The target is an endonuclease from Bacteroidota, or possibly one domain of it: MPVVFVYALKNDLNSEVYVGMTSELDRRLQEHNKGKNRYTKAFRPWKIFFSESHPDFISARVREKYLKTASGKNWLKKQPGFLS

The starting binder is an antibody Fv: VH: QVQLVESGGGVVRPGRSLRLSCAASGFTFSDYSMNWVRQAPGKGLEWVAYIFDNGHLKYYRDSVKGRFTISRDDSKNTLYLQMNSLRTEDTAVYYCAREQNPDPYTYDFYYGMDVWGLGTTVTVSS VL: DIVMTQSPLSLSVTPGEPASISCRSSQSVVDDGGDSRLDWYLQKPGHSPQLLIYLASNRFSGVPDRFSGSGSGTEYTLKISRVEAEDVGVYYCMQSLDDKATFGQGTKLEIK

Structure prediction before any mutation:
Amino acid sequence: MPVVFVYALKNDLNSEVYVGMTSELDRRLQEHNKGKNRYTKAFRPWKIFFSESHPDFISARVREKYLKTASGKNWLKKQPGFLS
Amino acid sequence: QVQLVESGGGVVRPGRSLRLSCAASGFTFSDYSMNWVRQAPGKGLEWVAYIFDNGHLKYYRDSVKGRFTISRDDSKNTLYLQMNSLRTEDTAVYYCAREQNPDPYTYDFYYGMDVWGLGTTVTVSS
Amino acid sequence: DIVMTQSPLSLSVTPGEPASISCRSSQSVVDDGGDSRLDWYLQKPGHSPQLLIYLASNRFSGVPDRFSGSGSGTEYTLKISRVEAEDVGVYYCMQSLDDKATFGQGTKLEIK
Repeated sequence: MPVVFVYALKNDLNSEVYVGMTSELDRRLQEHNKGKNRYTKAFRPWKIFFSESHPDFISARVREKYLKTASGKNWLKKQPGFLS
Repeated sequence: QVQLVESGGGVVRPGRSLRLSCAASGFTFSDYSMNWVRQAPGKGLEWVAYIFDNGHLKYYRDSVKGRFTISRDDSKNTLYLQMNSLRTEDTAVYYCAREQNPDPYTYDFYYGMDVWGLGTTVTVSS
Repeated sequence: DIVMTQSPLSLSVTPGEPASISCRSSQSVVDDGGDSRLDWYLQKPGHSPQLLIYLASNRFSGVPDRFSGSGSGTEYTLKISRVEAEDVGVYYCMQSLDDKATFGQGTKLEIK
């Protein structure tokens, strides 16, 4: 059973937070910074400032959906990694 | 079943407005980027507009920029195209199309328009 | 804008014989990660377009294996190894590298 990560990205150009999920954090970050995703392409480079592991896709999906909301993104912006 | 159904087409005079709707069903609409593609009578396909799945990134072909607005309402599973200042060259069948969502374990990006509606006809004539 | 040029614009093929359609872009459609942002679509008479090939060479689900795509950079080819009656229609390439996607002119395939 592969571990699934829910992750959040920040950049130095604006205060935007991008939330996603993946089984391969480092590869996924490289894909964003190589312009594979149309949204994140515009504000490259990105870095991961938050990640959490989940035992399955279903639990990761529920968390990802919450973190994509305004409330979830506000919570992410209060995390230590976002401010550093 | 996965389905897209366009509506809102009609016959209008130049300078008028129309709003097209595209009702989505059978899939989680908020996970998908969406496109409008048009086809003038007897002509080829022409991409019109794009909206990313989060609704915050939009692209337009130059000939419609400033006149057309793409938008989405995820609570209603509906994509929109607001068409203002219509011109005769906007006469076409308008399709909505879904960009496919790759495997979330492998990719977080979208390629190819995998689902298309049947189209709605817009005729702009004096 | 990236201009997509297809050739031929029309072809007639005997059933069971191969067909080949070329698509050339005015500039590379390869992204920073090495993927060719090039799709192929078929529009059968009286129908909406359908996806055949994405990222130059990946067959979309349900597309018969007689369809194949290849190419890189500015030159791309769609091949049909054995043309069948159901393959009649207009074939389009499209690039999605640029913010503004663009289609080729289309290639009409008919059965002889």

The site spans helices, strands and loops. It is rich in basic residues, including Arg28, Lys36, Arg38 and Arg61, with aromatic surfaces at Tyr18, Tyr39 and Phe57.

Heavy- and light-chain residues carry the prefixes H: and L:, target residues have none, and numbering is sequential along each chain. All structures and outcomes are computed predictions, untested by experiment. Each round makes one substitution in the reference, the best design so far.

## Round 1: H:D108Y

Q: H:Asp108, in CDR-H3, has no lasting contact with the target. What does tyrosine do here?

A: The ranking is about the same, so the reference stays. The ring only grazes Arg28 and Glu31, apparently adding too little to matter.

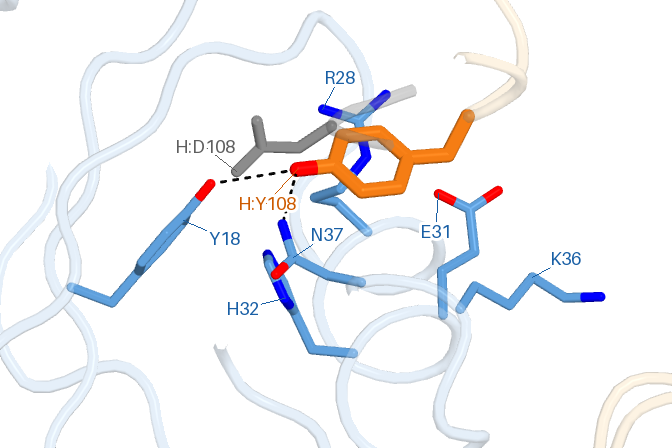
H:D108Y near Arg28 and Glu31, with the old binder laid onto the new pose, the old side chain gray, the new one orange and target residues blue. Throughout, dashed lines are the polar contacts of just the one model drawn; the discussion ignores those that don't recur across predictions.

## Round 2: H:F52Y

Q: H:Phe52, in CDR-H2, rests against Tyr18, Asn37 and Tyr39. What follows from adding a hydroxyl?

A: Predicted affinity increases, and this variant becomes the reference. H:Tyr52 still lies against Asn37 and Tyr39, and now hydrogen-bonds to Tyr18 and Asn37. The hydroxyl probably satisfies polar partners that phenylalanine cannot.

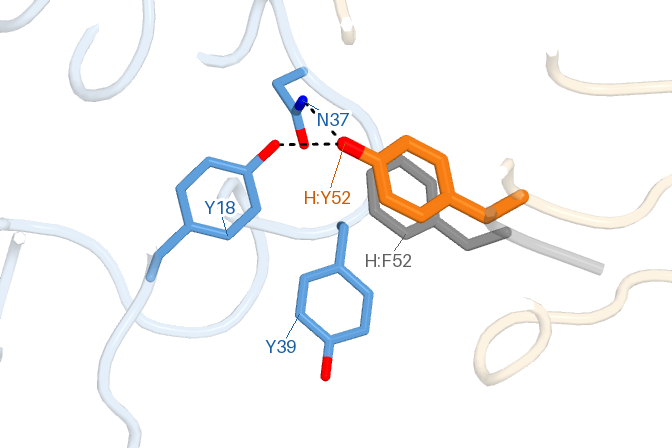
H:F52Y with Tyr18, Asn37 and Tyr39.

## Round 3: H:D108L

Q: In the current reference, H:Asp108 forms a salt bridge with Lys68 and hydrogen bonds with Tyr18 and, through its backbone, Asn37. It also sits near the like-charged Glu64. How does leucine compare?

A: It ranks lower. Leucine finds no stable partner. Losing the aspartate's polar contacts likely costs more here than in round 1, where they had not formed.

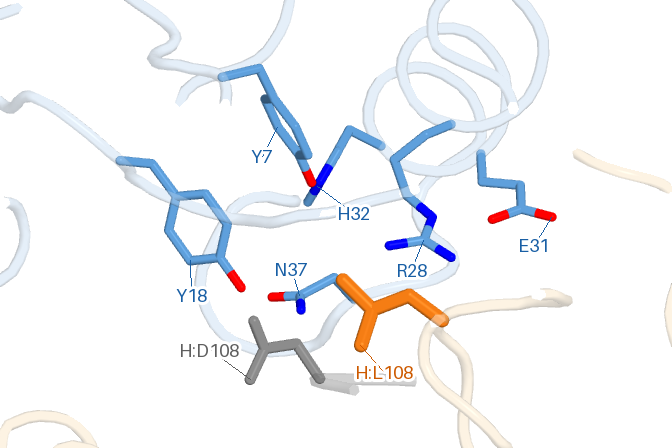
H:D108L near Tyr18 and Asn37, with the old binder laid onto the new pose.

## Round 4: L:G33Q

Q: L:Gly33, in CDR-L1, brushes Lys34 and Lys36. What happens with glutamine?

A: The variant scores far below the reference and cannot be placed reliably on the target. No contacts are available to explain this, though the loop may need glycine's small size or backbone freedom.

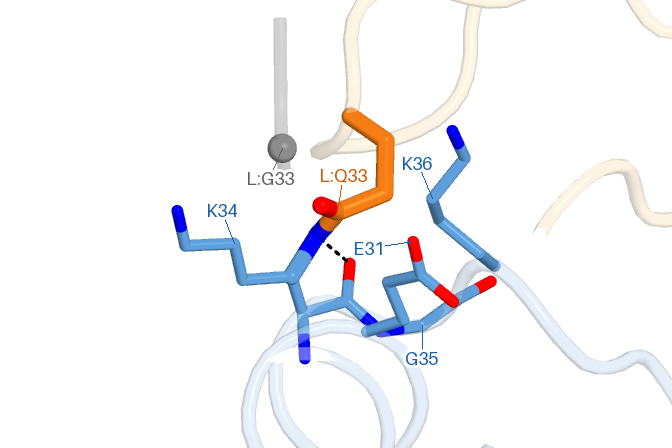
L:G33Q with Lys34, Gly35 and Lys36.

## Round 5: L:D35S

Q: L:Asp35, also in CDR-L1, forms a salt bridge with Lys36. How does neutral serine fare?

A: This design is expected to be a weaker binder. Serine hydrogen-bonds to Lys36, but the salt bridge disappears, as does the one from L:Asp31. The lysine seems to prefer a cluster of negative charge.

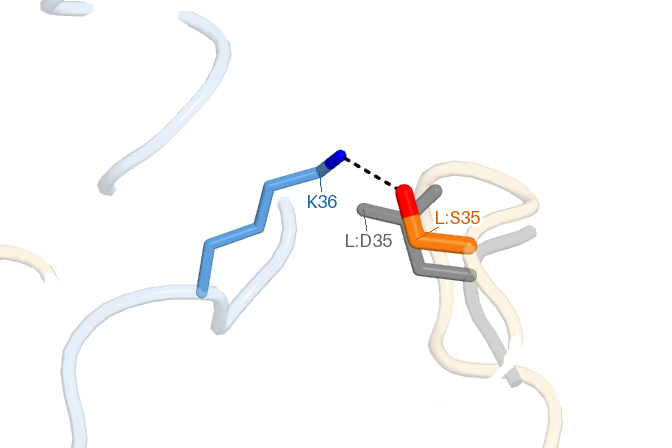
L:D35S beside Lys36.

## Round 6: H:Y50T

Q: H:Tyr50, in CDR-H2, lies against Arg38. What is the effect of the smaller threonine?

A: Predicted affinity decreases sharply, and no dependable binding pose emerges. Threonine presumably lacks the reach and broad face that the ring offers arginine.

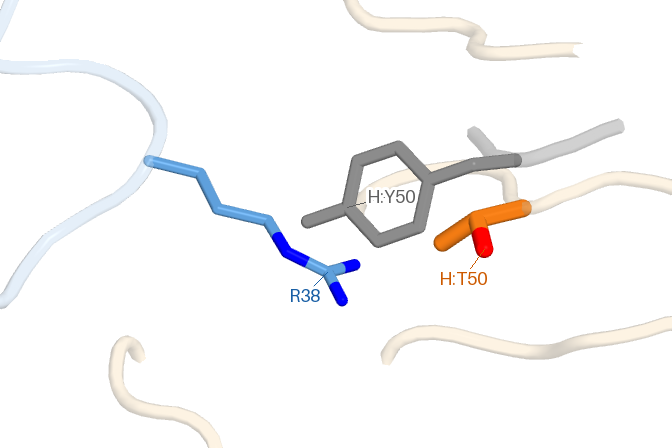
H:Y50T beside Arg38.

## Round 7: H:N54L

Q: H:Asn54, in the same loop, contacts Tyr39. What about leucine, similar in size but nonpolar?

A: It ranks far lower, with an uncertain pose. The lone contact with Tyr39 does not explain so large a drop; asparagine may help shape the loop's turn.

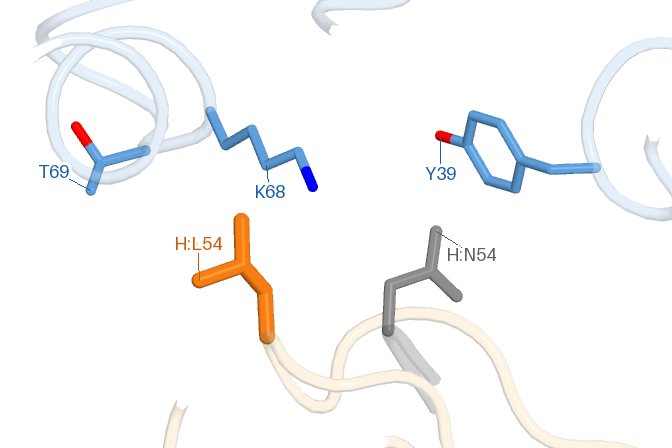
H:N54L with Tyr39, Lys68 and Thr69.

## Round 8: H:L57I

Q: H:Leu57, in CDR-H2, leans on Arg38 and Tyr39. How does its isomer isoleucine do?

A: The modelled interface deteriorates severely. Isoleucine keeps Tyr39, which H:His56 now also touches, but loses Arg38. Branching closer to the backbone may prevent it from covering both.

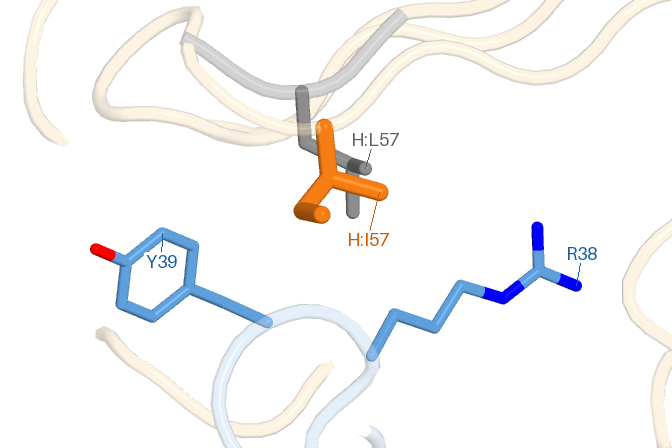
H:L57I with Arg38 and Tyr39.

## Round 9: H:Y111W

Q: H:Tyr111, in CDR-H3, only skims Lys36. What does the larger tryptophan bring?

A: The variant scores below the reference. Tryptophan reaches Arg38 and H:Asp108 gains a salt bridge with Arg28, but H:Thr106 loses its side-chain hold on Arg28 and H:Tyr107 leaves Phe57. The extra bulk appears to rearrange the loop at a net cost.

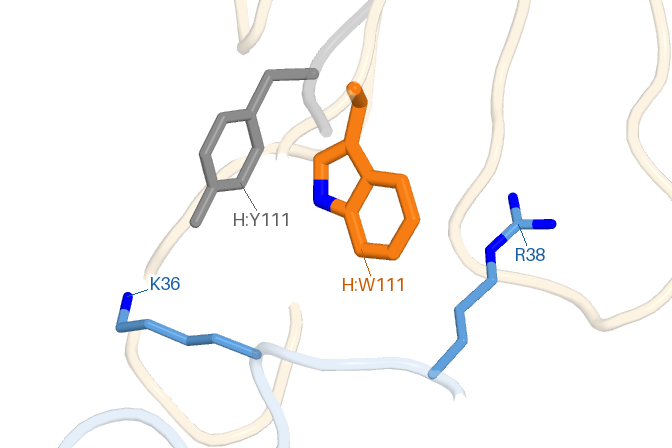
H:Y111W with Lys36 and Arg38.

## Round 10: H:T106E

Q: H:Thr106, in CDR-H3, sits against Thr22 and Arg28, hydrogen-bonding to the latter. What changes with glutamate?

A: The modelled interface improves, and the substitution is carried forward. H:Glu106 keeps the packing, forms salt bridges with Arg27 and Arg28, and hydrogen-bonds to Thr22 and to both the side chain and backbone of Ser23. Its length and charge likely suit this polar, basic patch.

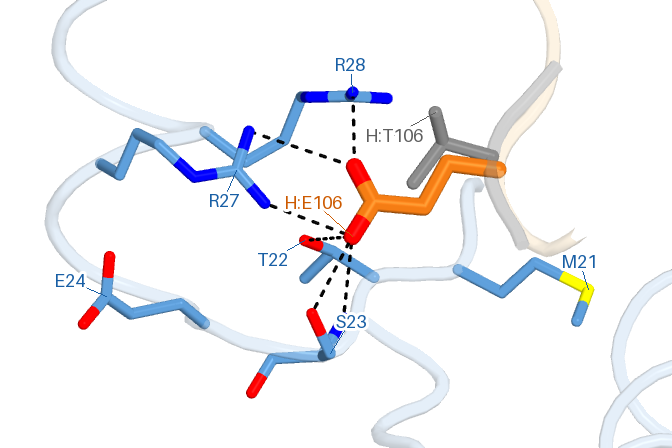
H:T106E with Thr22, Ser23, Arg27 and Arg28.

## Round 11: L:A101N

Q: L:Ala101, in CDR-L3, makes no consistent target contact. Where does asparagine rank?

A: It comes out about level and is not kept. Asparagine hydrogen-bonds to Arg38, while Lys41 trades a salt bridge with L:Asp99 for a hydrogen bond to the L:Leu97 backbone. The gains and the loss may cancel.

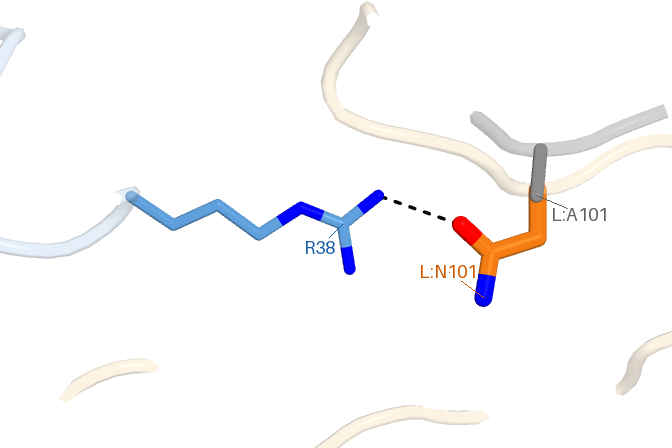
L:A101N beside Arg38.

## Round 12: H:Y50E

Q: H:Tyr50 still rests on the positively charged Arg38. How does negatively charged glutamate compare?

A: The result is expected to be a much weaker binder, and its placement is unreliable. Together with round 6, this suggests that the position needs the ring's packing, which neither a small polar group nor an opposite charge replaces.

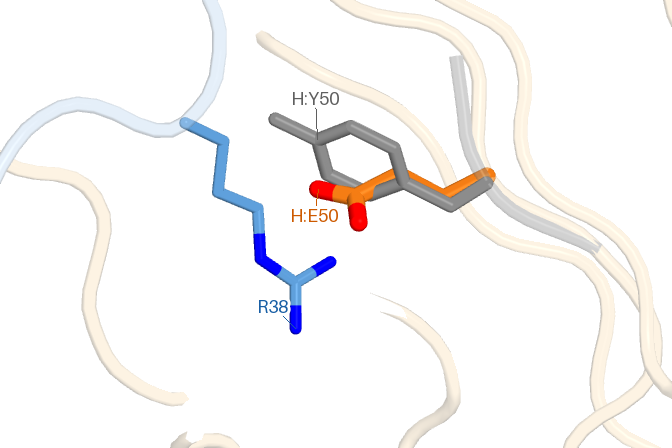
H:Y50E beside Arg38, with the variant laid onto the earlier design's pose.

## Round 13: H:Y107P

Q: H:Tyr107, in CDR-H3, contacts Met21, Phe57 and Arg61, and its backbone hydrogen-bonds to Arg28. What does proline do?

A: It ranks higher and joins the reference. Proline gives up Phe57 but retains the other interactions. No new contact accounts for the gain; its rigid ring may hold the loop in a suitable shape.

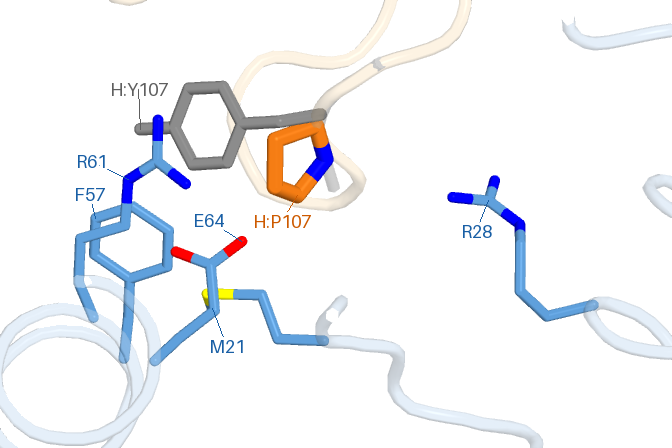
H:Y107P with Met21, Arg28, Phe57 and Arg61.

## Round 14: L:D32R

Q: L:Asp32, in CDR-L1, touches Lys34 and forms a salt bridge with Arg44. What follows from reversing its charge?

A: Predicted affinity decreases. The new arginine lies against both residues, but the salt bridge gives way to adjacent positive charges, which probably repel.

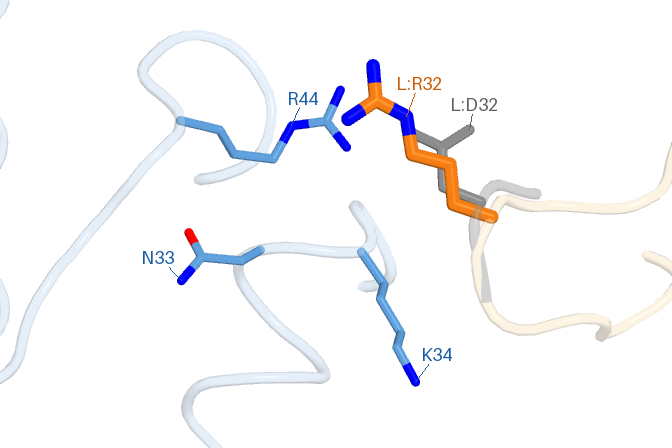
L:D32R with Asn33, Lys34 and Arg44.

## Round 15: H:E106L

Q: H:Glu106 engages Thr22, Ser23, Arg27 and Arg28. How does leucine fare in its place?

A: It scores far below the reference. Leucine still nestles against Thr22 and Arg28 but makes no hydrogen bonds or salt bridges. Across threonine, glutamate and leucine, packing is shared, so polar bonding likely makes the difference.

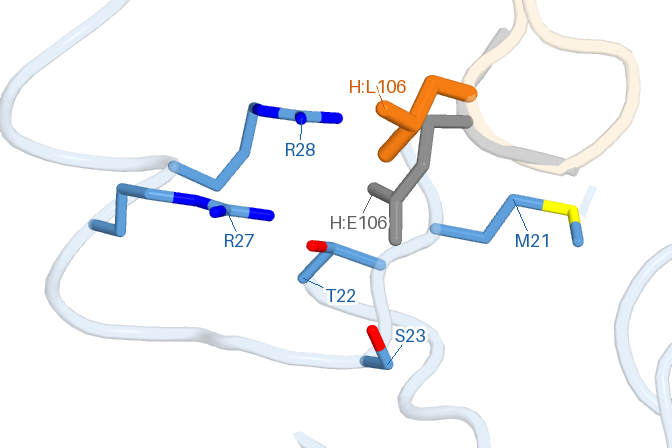
H:E106L with Thr22, Ser23, Arg27 and Arg28.

## The final design and the target's preferences

The best design is that of round 13, which carries H:F52Y, H:T106E and H:Y107P and ranks far higher than the start: VH: QVQLVESGGGVVRPGRSLRLSCAASGFTFSDYSMNWVRQAPGKGLEWVAYIYDNGHLKYYRDSVKGRFTISRDDSKNTLYLQMNSLRTEDTAVYYCAREQNPDPYEPDFYYGMDVWGLGTTVTVSS VL: DIVMTQSPLSLSVTPGEPASISCRSSQSVVDDGGDSRLDWYLQKPGHSPQLLIYLASNRFSGVPDRFSGSGSGTEYTLKISRVEAEDVGVYYCMQSLDDKATFGQGTKLEIK

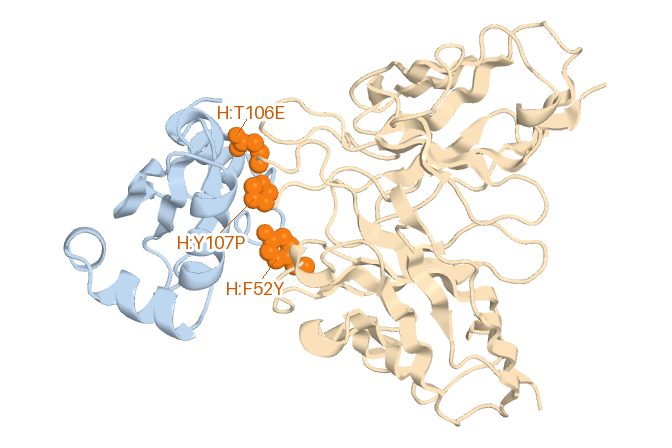
The final complex, with the target pale blue, the binder pale orange and side chains that differ from the start as orange spheres.

The predictions favor acidic side chains that meet specific basic residues: H:Glu106 at Arg27 and Arg28, H:Asp108 at Lys68, L:Asp32 at Arg44 and L:Asp35 at Lys36. H:Asp31, L:Asp31 and L:Asp99 add modelled salt bridges, though no round tests them.

Around Asn37, Arg38 and Tyr39, shape appears critical. The preferred residues are H:Tyr50 for its ring, H:Tyr52 for its ring and hydroxyl, the small polar H:Asn54 and the nonpolar H:Leu57. Within the loops, the predictions favor rigid H:Pro107 and flexible L:Gly33.

They argue against removing or reversing paired charges, enlarging H:Tyr111 to tryptophan, and disturbing the CDR-H2 packing, even with a substitution as mild as leucine to isoleucine.